The target is a DUF4347 domain-containing protein from Pleurocapsales, an order of cyanobacteria. The sequence used here may cover only one domain of it.

Target sequence: MSSFSGQFSNSKKPSIDLDNRTIVFISSHLANWDFLVQKVIPEARGIVIGSQADGIKEITEILSLSQCREIHLVSYGSPGCFYLGNSELSLNTLIRYTPELRSWFNIGFPVQNPNKKLPRISLYGCNVAAGDVGEEFINKLNRITGAEITASVNITNSNVLSYCG

The binder is a nanobody, a single antibody domain that usually meets its target through three loops, CDR1, CDR2 and CDR3.

Starting binder sequence: QVQLVESGGGLVQPGGSLRLSCAASGFTLSGPLMYWVRQAPGKGPEWLSHMIGSAGTTKYTDSVKGRFTISRDNAKNTLYLQMNSLKPDDTAVYYCVAVRVFGKKTEYWGQGTQVTVSS

In silico complex, binder last:
């Protein structure tokens, strides 16, 4: 399979685990995504979702490499519909993504430790929570992920971006 | 057959530059996580830099920030580490690692390439 040269013969190979910092996922469909990435505070980690990516699958893979309990999703959408790369997170798709969404936070471990806070998902950049459709979407996302869901049209309300406006 | 092959190591004087390459075959290199690690003689392994996700978001350890640059050429299925302003302390075997997640995390490692910085 691989060459023998240069292996770690006397120590374990390092394995990178992403730390437990809050992760800010930013869609590259947003015109100002590069500016937003630069504004992520040092206590958080900014990750860009490519415009051609299945963003729900990508988030799932990244969270499997992390102990992160809070994520912020910055993208576009409409009431009850939030886009992540080229994938749609909406009332129409939540059932199909249930296995992925349930895996985002390992709920069993936090419940066994009563000092652990509930996971949180914050949605920004559109009116996803608007109206009855938006409220239903937020409630279902909460039930599937086990996370407290917040939403804001205005990204300057975020506590993980050092935004002056 | 999955394979990662590093190249571009060698002997260089302090202040010099090298560009390491990591060519992948048997899979697409742009997975959720790719990174560079080095191990100096008598030391434990040290994570240097990684590239995360489809857009290739990068991060660096403090000891190489500003001197080393990770990049990826998807058309050539190759990861790079451009190393500038090299110091004797950078002497090590350098490895590239690709991470895949298909139910279980799998790390694919190259064989390593030696970098020696000495006058």
């Amino acid at each position: 399979m691989s060459s023998f040269s240069g292996q770690f013969s006397n120590s374990k190979k390092p394995s990178i685990d992403l730390d437990n910092r809050t992760i800010v996922f930013i869609s590259s469909h947003l015109a100002n995504w590069d500016f937003l990435v630069q504004k992520v505070i040092p206590e958080a980690r900014g990750i860009v979702i490519g415009s051609q990516a299945d963003g729900i699958k990508e988030i799932t893979e990244i969270l499997s490499l992390s102990q992160c309990r809070e994520i912020h999703l910055v993208s576009y959408g409409s009431p009850g519909c939030f886009y992540l790369g080229n994938s749609e997170l909406s009332l129409n798709t939540l059932i199909r993504y249930t296995p992925e969404l349930r895996s985002w936070f390992n709920i069993g471990f936090p419940v066994q430790n009563p000092n652990k806070k509930l996971p949180r998902i914050s949605l920004y950049g559109c009116n996803v929570a608007a109206g009855d459709v938006g409220e239903e979407f937020i409630n279902k996302l909460n039930r599937i992920t086990g996370a407290e869901i917040t939403a804001s049209v205005n990204i300057t309300n975020s506590n993980v971006l050092s935004y002056c406006g | 057959q999955v394979q990662l092959v590093e190249s571009g190591g060698g002997l260089v004087q302090p202040g010099g530059s090298l560009r390491l390459s990591c060519a992948a075959s048997g899979f697409t290199l742009s997975g959720p996580l790719m990174y560079w690690v080095r191990q100096a003689p008598g030391k434990g392994p040290e994570w240097l830099s990684h590239m995360i996700g489809s857009a290739g978001t990068t991060k660096y350890t403090d000891s190489v920030k500003g001197r080393f640059t990770i990049s990826r050429d998807n058309a050539k299925n190759t990861l790079y580490l451009q190393m500038n302003s090299l110091k004797p302390d950078d002497t090590a075997v350098y490895y590239c690692v690709a991470v895949r997640v298909f139910g279980k995390k799998t790390e694919y490692w190259g064989q390593g390439t030696q970098v020696t910085v000495s006058s």

Residues are numbered sequentially along each chain as shown, not by an antibody numbering scheme.

The site on the target is mixed. Ile16 and Leu65 offer a greasy surface, and so do Ile47 and Val48, on a strand. Around them sit charged residues: Arg21 and Arg45 are positive, while Asp17, Glu58 and Glu61 are negative. In the starting design, CDR1 and CDR3 covered Ile16 and Leu65, while CDR2 lay along the strand and reached Glu58. Everything below, poses and outcomes alike, is a structure prediction model's view of the interface, not a laboratory result.

Trial 1 made two replacements in CDR2: histidine in place of Gly53 and isoleucine in place of Ser54. Gly53 only brushed the target's Glu58. Ser54 did much more: its side chain hydrogen-bonded to Glu58 and to the backbone of Gly50, and its own backbone also bonded to Glu58. The variant was predicted to lose a great deal of affinity for the target, and the starting design stayed the running best. No trustworthy pose emerged, so there are no new contacts to read. A likely factor is that isoleucine cannot form hydrogen bonds through its side chain, as serine did.

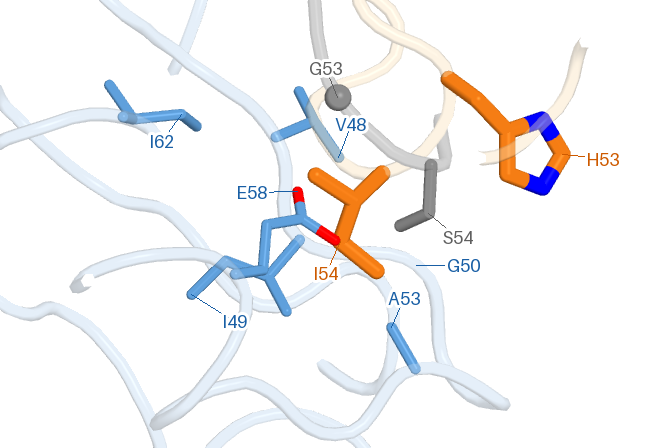
Isoleucine in place of Ser54 and histidine in place of Gly53, laid onto the earlier pose near the target's Gly50 and Glu58, with old side chains in gray, new ones in orange and target residues in blue. Here and below, any dashes link polar atoms that lie close in one sampled model; the description keeps to bonds found in a majority of the models.

Trial 2 put arginine in place of Gly53, arginine in place of Ser54 and valine in place of Thr57, all in CDR2. Gly53 and Ser54 had the contacts just described. Thr57 packed against the target's Ile47, and its side chain hydrogen-bonded to the backbone of Val48. In this variant the bond with the target was predicted to be far weaker than in the running best, which did not change. Again the model settled on no clear pose. Valine is close to threonine in size but has no hydroxyl, so the bond to Val48 was probably lost; the two arginines may have added to the damage.

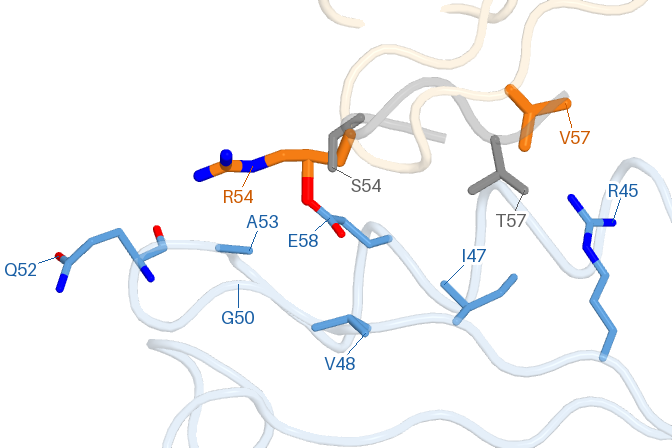
Arginine in place of Ser54 and valine in place of Thr57, near the target's Ile47, Val48 and Glu58.

Trial 3 brought valine in place of Ala55 and tyrosine in place of Lys59. Ala55 packed on the target's Val48. Lys59 sat near Arg21 and Arg45, positive charge facing positive charge. Introduced into the binder, the pair gave a predicted affinity that was compromised, plainly though not drastically, and the running best was kept. Val55 still packed on Val48. Tyr59 lay against Arg45, and its side chain hydrogen-bonded to the backbone of Gly46. Elsewhere, the binder's Tyr35 lost its hydrogen bond to the backbone of Ile16. The new contacts look respectable, and they do not explain the drop.

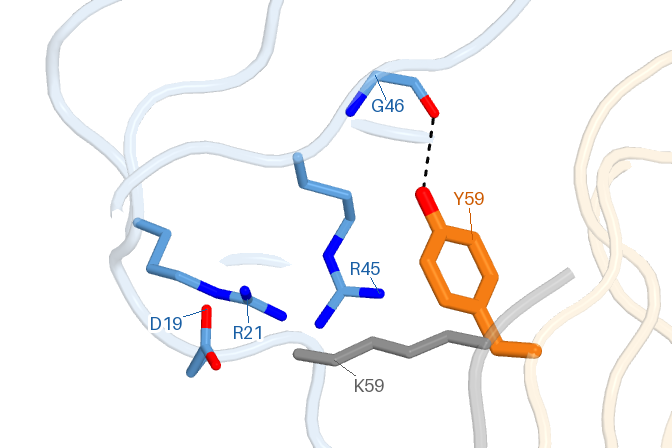
Tyrosine in place of Lys59, near the target's Arg21, Arg45 and Gly46.

Trial 4 placed phenylalanine at Pro32 in CDR1 and isoleucine at Lys105 in CDR3. Pro32 packed on the target's Glu61. Lys105 formed a salt bridge with Asp17, hydrogen-bonded to Ser15 and to the backbone of Ile16, and packed on Leu65. Together the replacements were expected to lower affinity for the target severely, so the running best stood. No reliable pose was found. Isoleucine gives up lysine's positive charge close to Asp17, which may be part of the cost, though Phe32 cannot be cleared of blame.

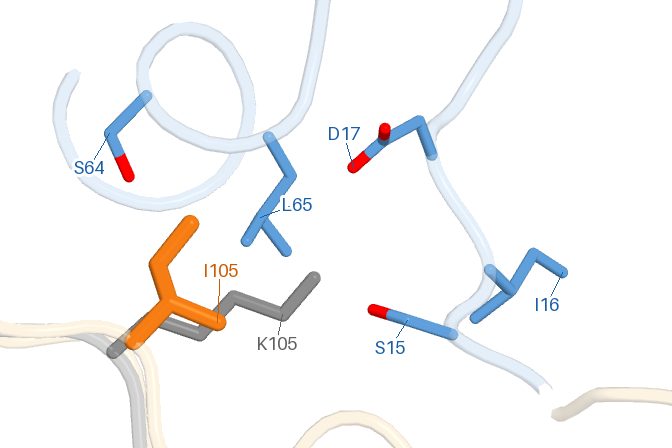
Isoleucine in place of Lys105, laid onto the earlier pose near the target's Ser15, Asp17 and Leu65.

Trial 5 combined serine in place of Thr57, lysine in place of Phe102 and arginine in place of Lys105. Thr57 and Lys105 had the contacts already described, while Phe102, in CDR3, had no steady contact with the target. The variant was predicted to gain affinity for the target, and all three replacements were carried forward into a new running best. Ser57 kept both the packing on Ile47 and the hydrogen bond to the backbone of Val48. Lys102 touched nothing steadily, and Arg105 only grazed Leu65. Nearby, Pro45 now packed on Lys12, Trp47 on Pro14 and Lys59 on Asp17, while Tyr35 lost its bond to Ile16 and Trp109 its packing on Pro14. Serine has the same hydroxyl as threonine, which fits the preserved bond, but the contacts do not show which replacement brought the gain.

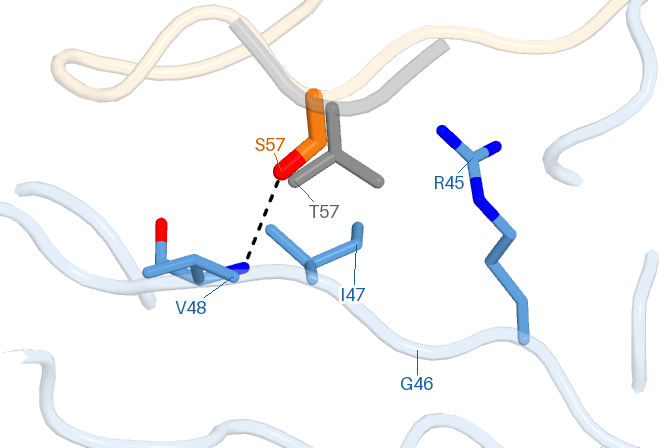
Serine in place of Thr57, near the target's Ile47 and Val48.

Trial 6 made two replacements in CDR2: phenylalanine in place of Ile52 and threonine in place of Ala55. Ile52 was packed between the target's Leu18 and Ile62, and Ala55 lay on Val48. In this variant the bond with the target was predicted to be far weaker than in the running best, which remained in place. The model gave no dependable pose. Phenylalanine is larger than isoleucine and differently shaped, so it may not have fitted the same greasy spot; threonine's share is unknown.

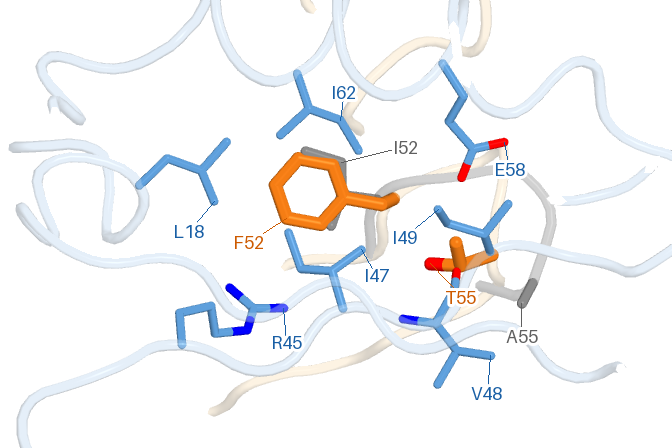
Phenylalanine in place of Ile52 and threonine in place of Ala55, laid onto the earlier pose near the target's Leu18, Val48 and Ile62.

Trial 7 put glycine in place of Pro32 and threonine in place of Glu107. Pro32 now made only light contact with the target's Glu61. Glu107, in CDR3, formed a salt bridge with Lys13. Introduced into the binder, the pair gave a predicted affinity that was roughly conserved, and the running best was retained. The binder shifted on the target: Gly32 skimmed Leu65, Thr107 lightly met Gln7 and Lys13, and Pro45 left Lys12. Threonine has no charge to pair with Lys13, so that salt bridge may have been worth little in this design.

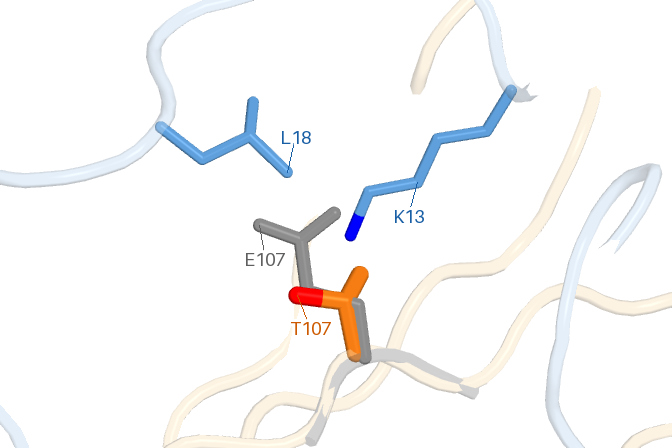
Threonine in place of Glu107, near the target's Lys13 and Leu18.

Trial 8 brought leucine in place of Ile52 and arginine in place of Ser57. Ile52 packed on the target's Leu18 and Ile62. Ser57 packed on Ile47 and held the backbone of Val48 through its side chain. The two replacements were expected to lower affinity for the target by a wide margin, and the running best was unchanged. No pose could be trusted. Arginine is much larger than serine and carries a charge, a poor match for a small residue lying on Ile47. Leucine is a gentler change, but its effect cannot be separated out.

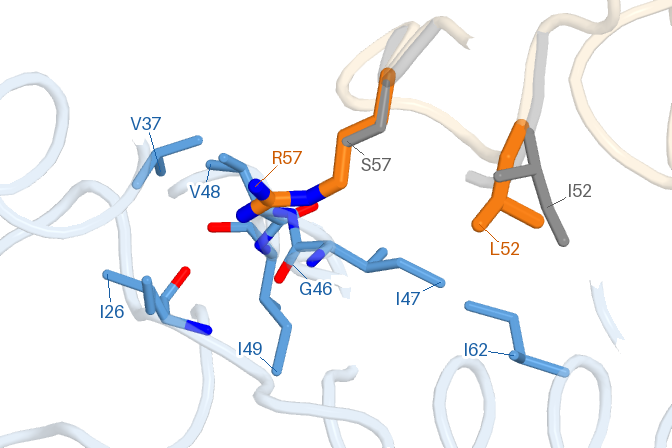
Arginine in place of Ser57 and leucine in place of Ile52, laid onto the earlier pose near the target's Ile47, Val48 and Ile62.

Trial 9 combined aspartate in place of Thr58, aspartate in place of Arg105 and tryptophan in place of Glu107. Thr58 lightly touched the target's Arg45, Arg105 grazed Leu65, and Glu107 had its salt bridge with Lys13. The variant was predicted to lose most of its advantage in affinity for the target, falling far below the running best, which stayed. The interface could not be modelled with confidence. Aspartate at 105 reverses the charge in a region where the target has Asp17, which may have hurt, though three replacements came at once.

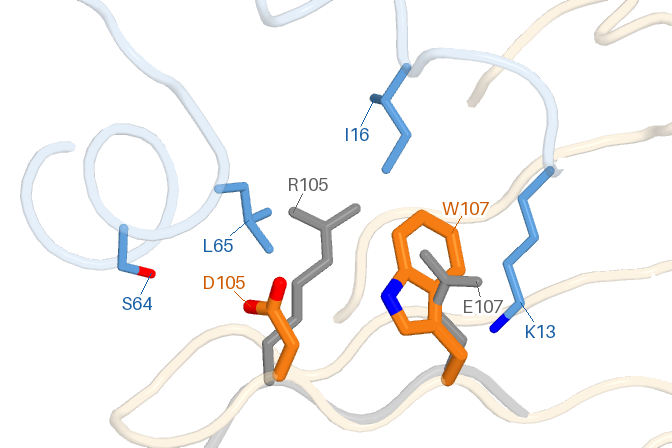
Tryptophan in place of Glu107 and aspartate in place of Arg105, laid onto the earlier pose near the target's Lys13 and Leu65.

Trial 10 placed leucine at Gly53 and phenylalanine at Thr58, both in CDR2. Gly53 came close to the target's Glu58 without really leaning on it, and Thr58 did much the same with Arg45. In this variant the bond with the target was predicted to be far weaker than in the running best, which was kept. No firm pose came out. Both newcomers are bulky and greasy where small residues had sat beside charged ones, a plausible reason for the loss.

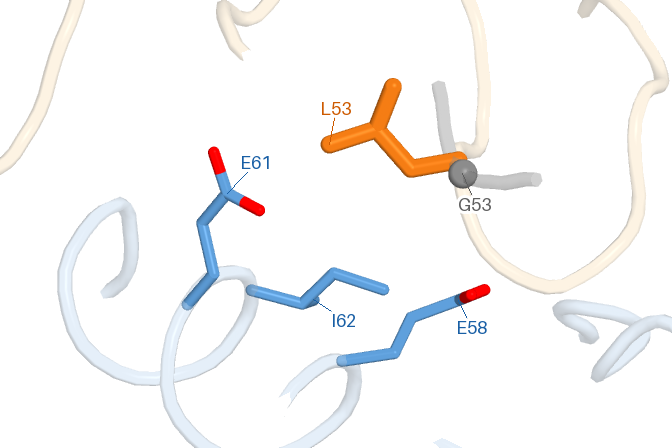
Leucine in place of Gly53, laid onto the earlier pose near the target's Glu58, Glu61 and Ile62.

Trial 11 put threonine in place of Leu33 in CDR1 and arginine in place of Ser54 in CDR2. Leu33 packed on the target's Ile16 and Leu65. Ser54 still had its hydrogen bonds to Glu58 and to the backbone of Gly50. Introduced into the binder, the pair gave a predicted affinity that was badly compromised, and the running best held. The model offered no convincing pose. Threonine is smaller and more polar than leucine, so it would cover Ile16 and Leu65 less well; Arg54 may share the blame.

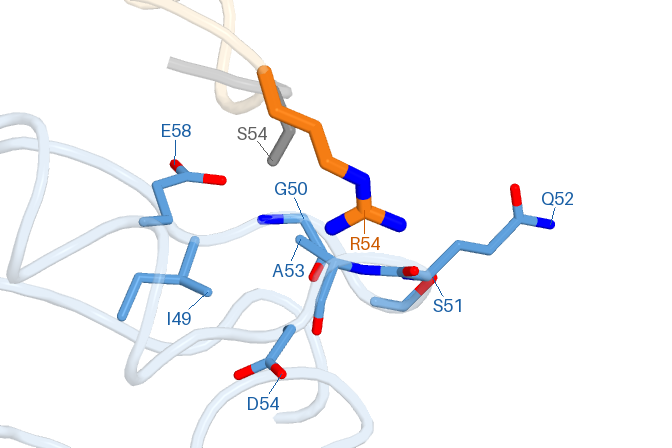
Arginine in place of Ser54, laid onto the earlier pose near the target's Gly50, Ala53 and Glu58.

Trial 12 brought aspartate in place of His50 and histidine in place of Lys59, both in CDR2. His50 hydrogen-bonded to the target's Arg45. Lys59 packed on Arg45 and Asp17 and formed a salt bridge with Asp17. The pair was expected to raise affinity for the target, and both replacements were carried forward into a new running best. The binder shifted. Asp50 formed a salt bridge with Arg45, while His59 packed on Arg45, hydrogen-bonded to it and also bonded to the backbone of Gly46. Ser54 lost its bond to the backbone of Gly50. Negative aspartate is a natural partner for positive Arg45, which probably helped.

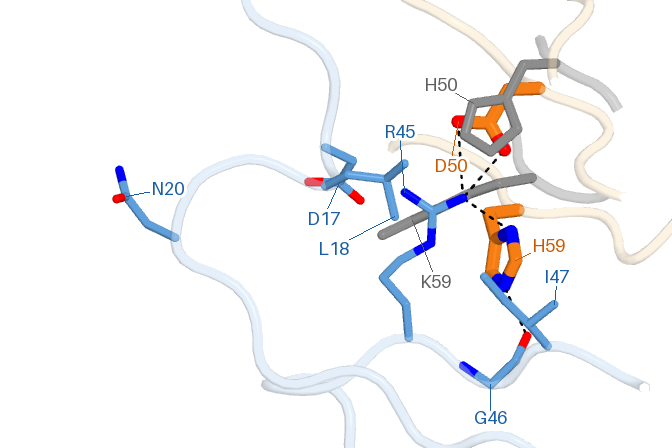
Histidine in place of Lys59 and aspartate in place of His50, near the target's Asp17, Arg45 and Gly46.

Trial 13 returned histidine in place of Asp50 and put arginine in place of Gly103. Asp50 held the salt bridge with the target's Arg45, while Gly103, in CDR3, had no steady contact. The variant was predicted to lose a great deal of affinity for the target, and the running best stayed as it was. There was no confident arrangement to inspect. Losing aspartate's negative charge opposite Arg45 is a likely cause, but Arg103 could also have done harm.

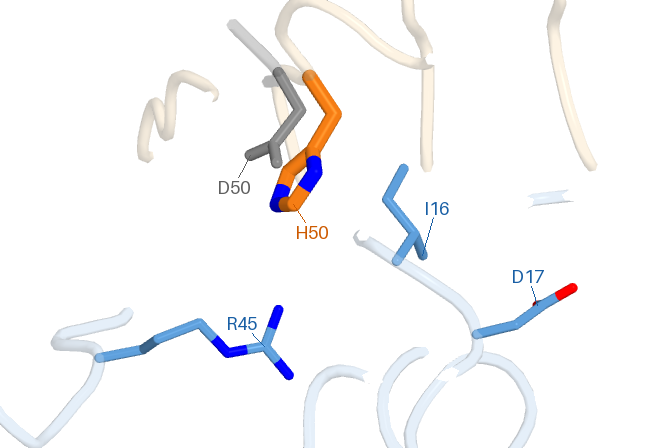
Histidine in place of Asp50, near the target's Ile16, Asp17 and Arg45.

Trial 14 put histidine in place of Ser54 and lysine in place of His59. Ser54 bonded to the target's Glu58 through both its backbone and its side chain. His59 had its packing and hydrogen bond with Arg45, plus the bond to the backbone of Gly46. In this variant the bond with the target was predicted to be about as strong as in the running best, which was not replaced. His54 kept the backbone bond to Glu58 and packed against it, and Lys59 packed on Arg45. As the binder shifted, Arg105 formed a salt bridge with Asp17 and the backbone of Ser57 bonded to Arg45, but Ile52 left Leu18. Gains and losses may simply have balanced.

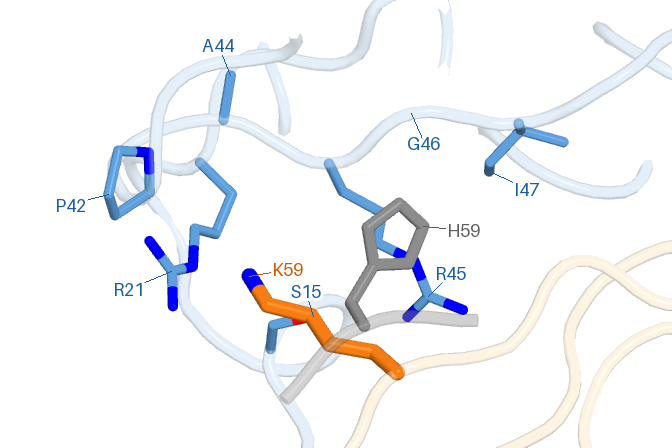
Lysine in place of His59, near the target's Arg21, Arg45 and Gly46.

Trial 15 combined aspartate in place of Met34 with histidine in place of Asp50. Met34, in CDR1, had no steady contact with the target; Asp50 had its salt bridge with Arg45. Introduced into the binder, the pair gave a predicted affinity that was heavily compromised, and the running best was kept. The pose was too uncertain to read. The loss of negative charge facing Arg45 is again a plausible reason, with the effect of Asp34 unresolved.

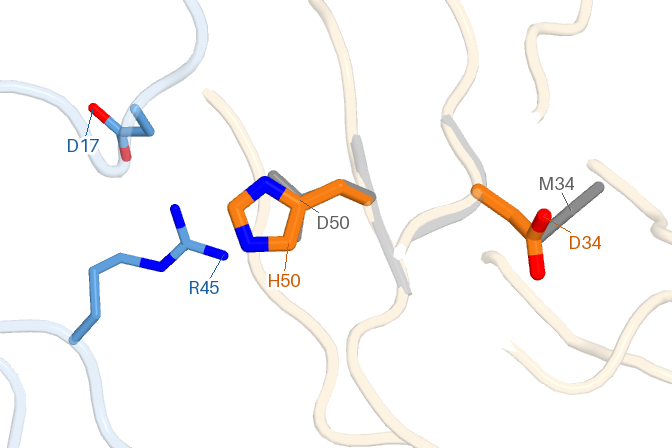
Histidine in place of Asp50 and aspartate in place of Met34, laid onto the earlier pose near the target's Asp17 and Arg45.

Trial 16 paired aspartate in place of Met34 with lysine in place of His59. Met34 touched nothing steadily, and His59 still had its contacts with the target's Arg45 and Gly46. The two replacements were expected to raise affinity for the target, and both were carried forward into a new running best, which restored the original lysine at 59. Asp34 made no steady contact either. Lys59 packed on Arg45 but sat near Arg21, like charge to like charge. The backbone of Ser57 gained a hydrogen bond to Arg45. That bond may have helped, but the contacts do not say which replacement mattered.

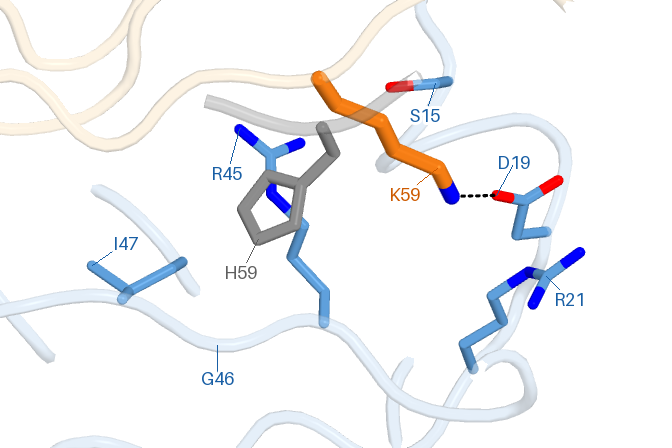
Lysine in place of His59, near the target's Arg21, Arg45 and Gly46.

Trial 17 put asparagine in place of Asp34 and histidine in place of Asp50. Asp34 had no steady contact, while Asp50 formed the salt bridge with the target's Arg45. The variant was predicted to lose affinity for the target by a large margin, and the running best stood. This time there were contacts to read. Asn34 touched nothing steadily; His50 packed on Arg45 and hydrogen-bonded to it, but the bond from the backbone of Ser57 to Arg45 was gone. Histidine evidently still reached Arg45, so the missing negative charge is the likelier problem, though Asn34 may have contributed.

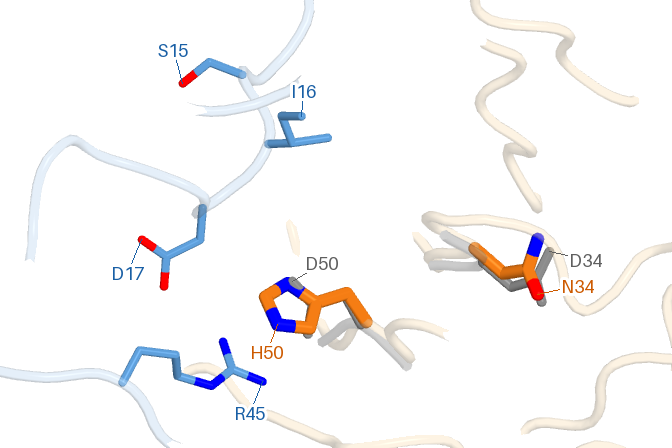
Histidine in place of Asp50 and asparagine in place of Asp34, near the target's Asp17 and Arg45.

Trial 18 made two replacements in CDR2: proline in place of Ser57 and arginine in place of Lys59. Ser57 packed on the target's Ile47, bonded to Arg45 through its backbone and to the backbone of Val48 through its side chain. Lys59 packed on Arg45, with Arg21 close by. In this variant the bond with the target was predicted to be far weaker than in the running best, which was left unchanged. Pro57 made only light contact with the strand, and Arg59 packed on Arg45 while crowding both target arginines with like charge. Asp50 lost its salt bridge with Arg45, and Leu33 came off Leu65. Proline has no hydroxyl to replace serine's, which probably loosened CDR2 from the strand.

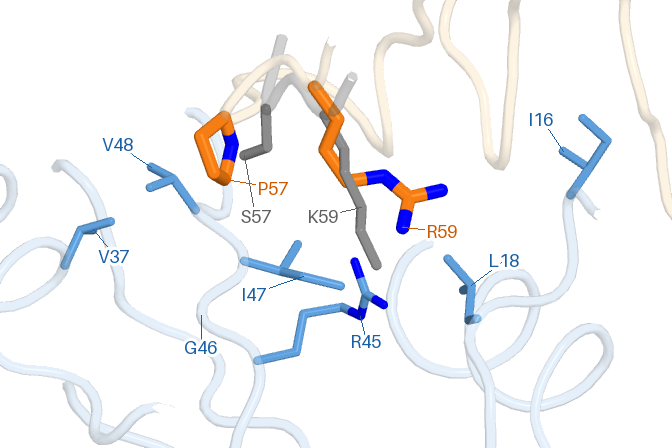
Arginine in place of Lys59 and proline in place of Ser57, near the target's Arg45, Ile47 and Val48.

The overall best is therefore the design from trial 16. It differs from the start by Asp34, Asp50, Ser57, Lys102 and Arg105, and its predicted affinity is far higher.

Final binder sequence: QVQLVESGGGLVQPGGSLRLSCAASGFTLSGPLDYWVRQAPGKGPEWLSDMIGSAGSTKYTDSVKGRFTISRDNAKNTLYLQMNSLKPDDTAVYYCVAVRVKGKRTEYWGQGTQVTVSS

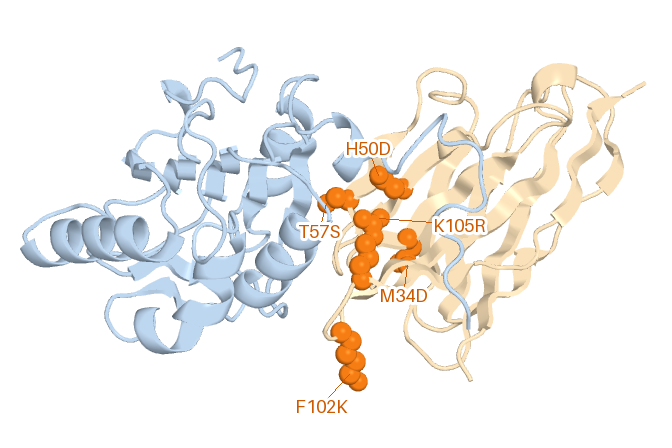
The whole final complex, with the target in pale blue, the binder in pale orange and the side chains that differ from the start as orange spheres.

What does this target want from a binder? The predictions favor a CDR2 that lies snugly along the strand from Arg45 to Val48. Position 57 needs a small side chain with a hydroxyl: serine and threonine both held Val48, while valine, arginine and proline all came with large losses. Position 50 is best served by a negative charge facing Arg45. Histidine in its place fared far worse each time, though always alongside another replacement.

Position 52 favors isoleucine against Ile47 and Ile62; even leucine appeared only in a failing pair. Position 54 should stay in touch with Glu58. Serine does this well and histidine seemed tolerable, while isoleucine and arginine appeared only in variants predicted to be much weaker. Position 53 looks best as glycine, since histidine, arginine and leucine all came with heavy losses, never tested alone.

In CDR1, a greasy residue at 33 suits Leu65. In CDR3, position 105 seems to prefer a positive charge, with Asp17 nearby. Position 107 looks more forgiving, since losing its salt bridge cost little in one pairing. Position 59 remains unsettled: lysine and histidine both appeared in strong designs, and its neighbors changed along with it. The gains that came with Asp34 and Lys102 have no contact to explain them, so they are better treated as leads than as rules.

Above all, the predictions advise against bulk where CDR2 is small, against losing the hydroxyl at 57, and against giving up the negative charge that faces Arg45.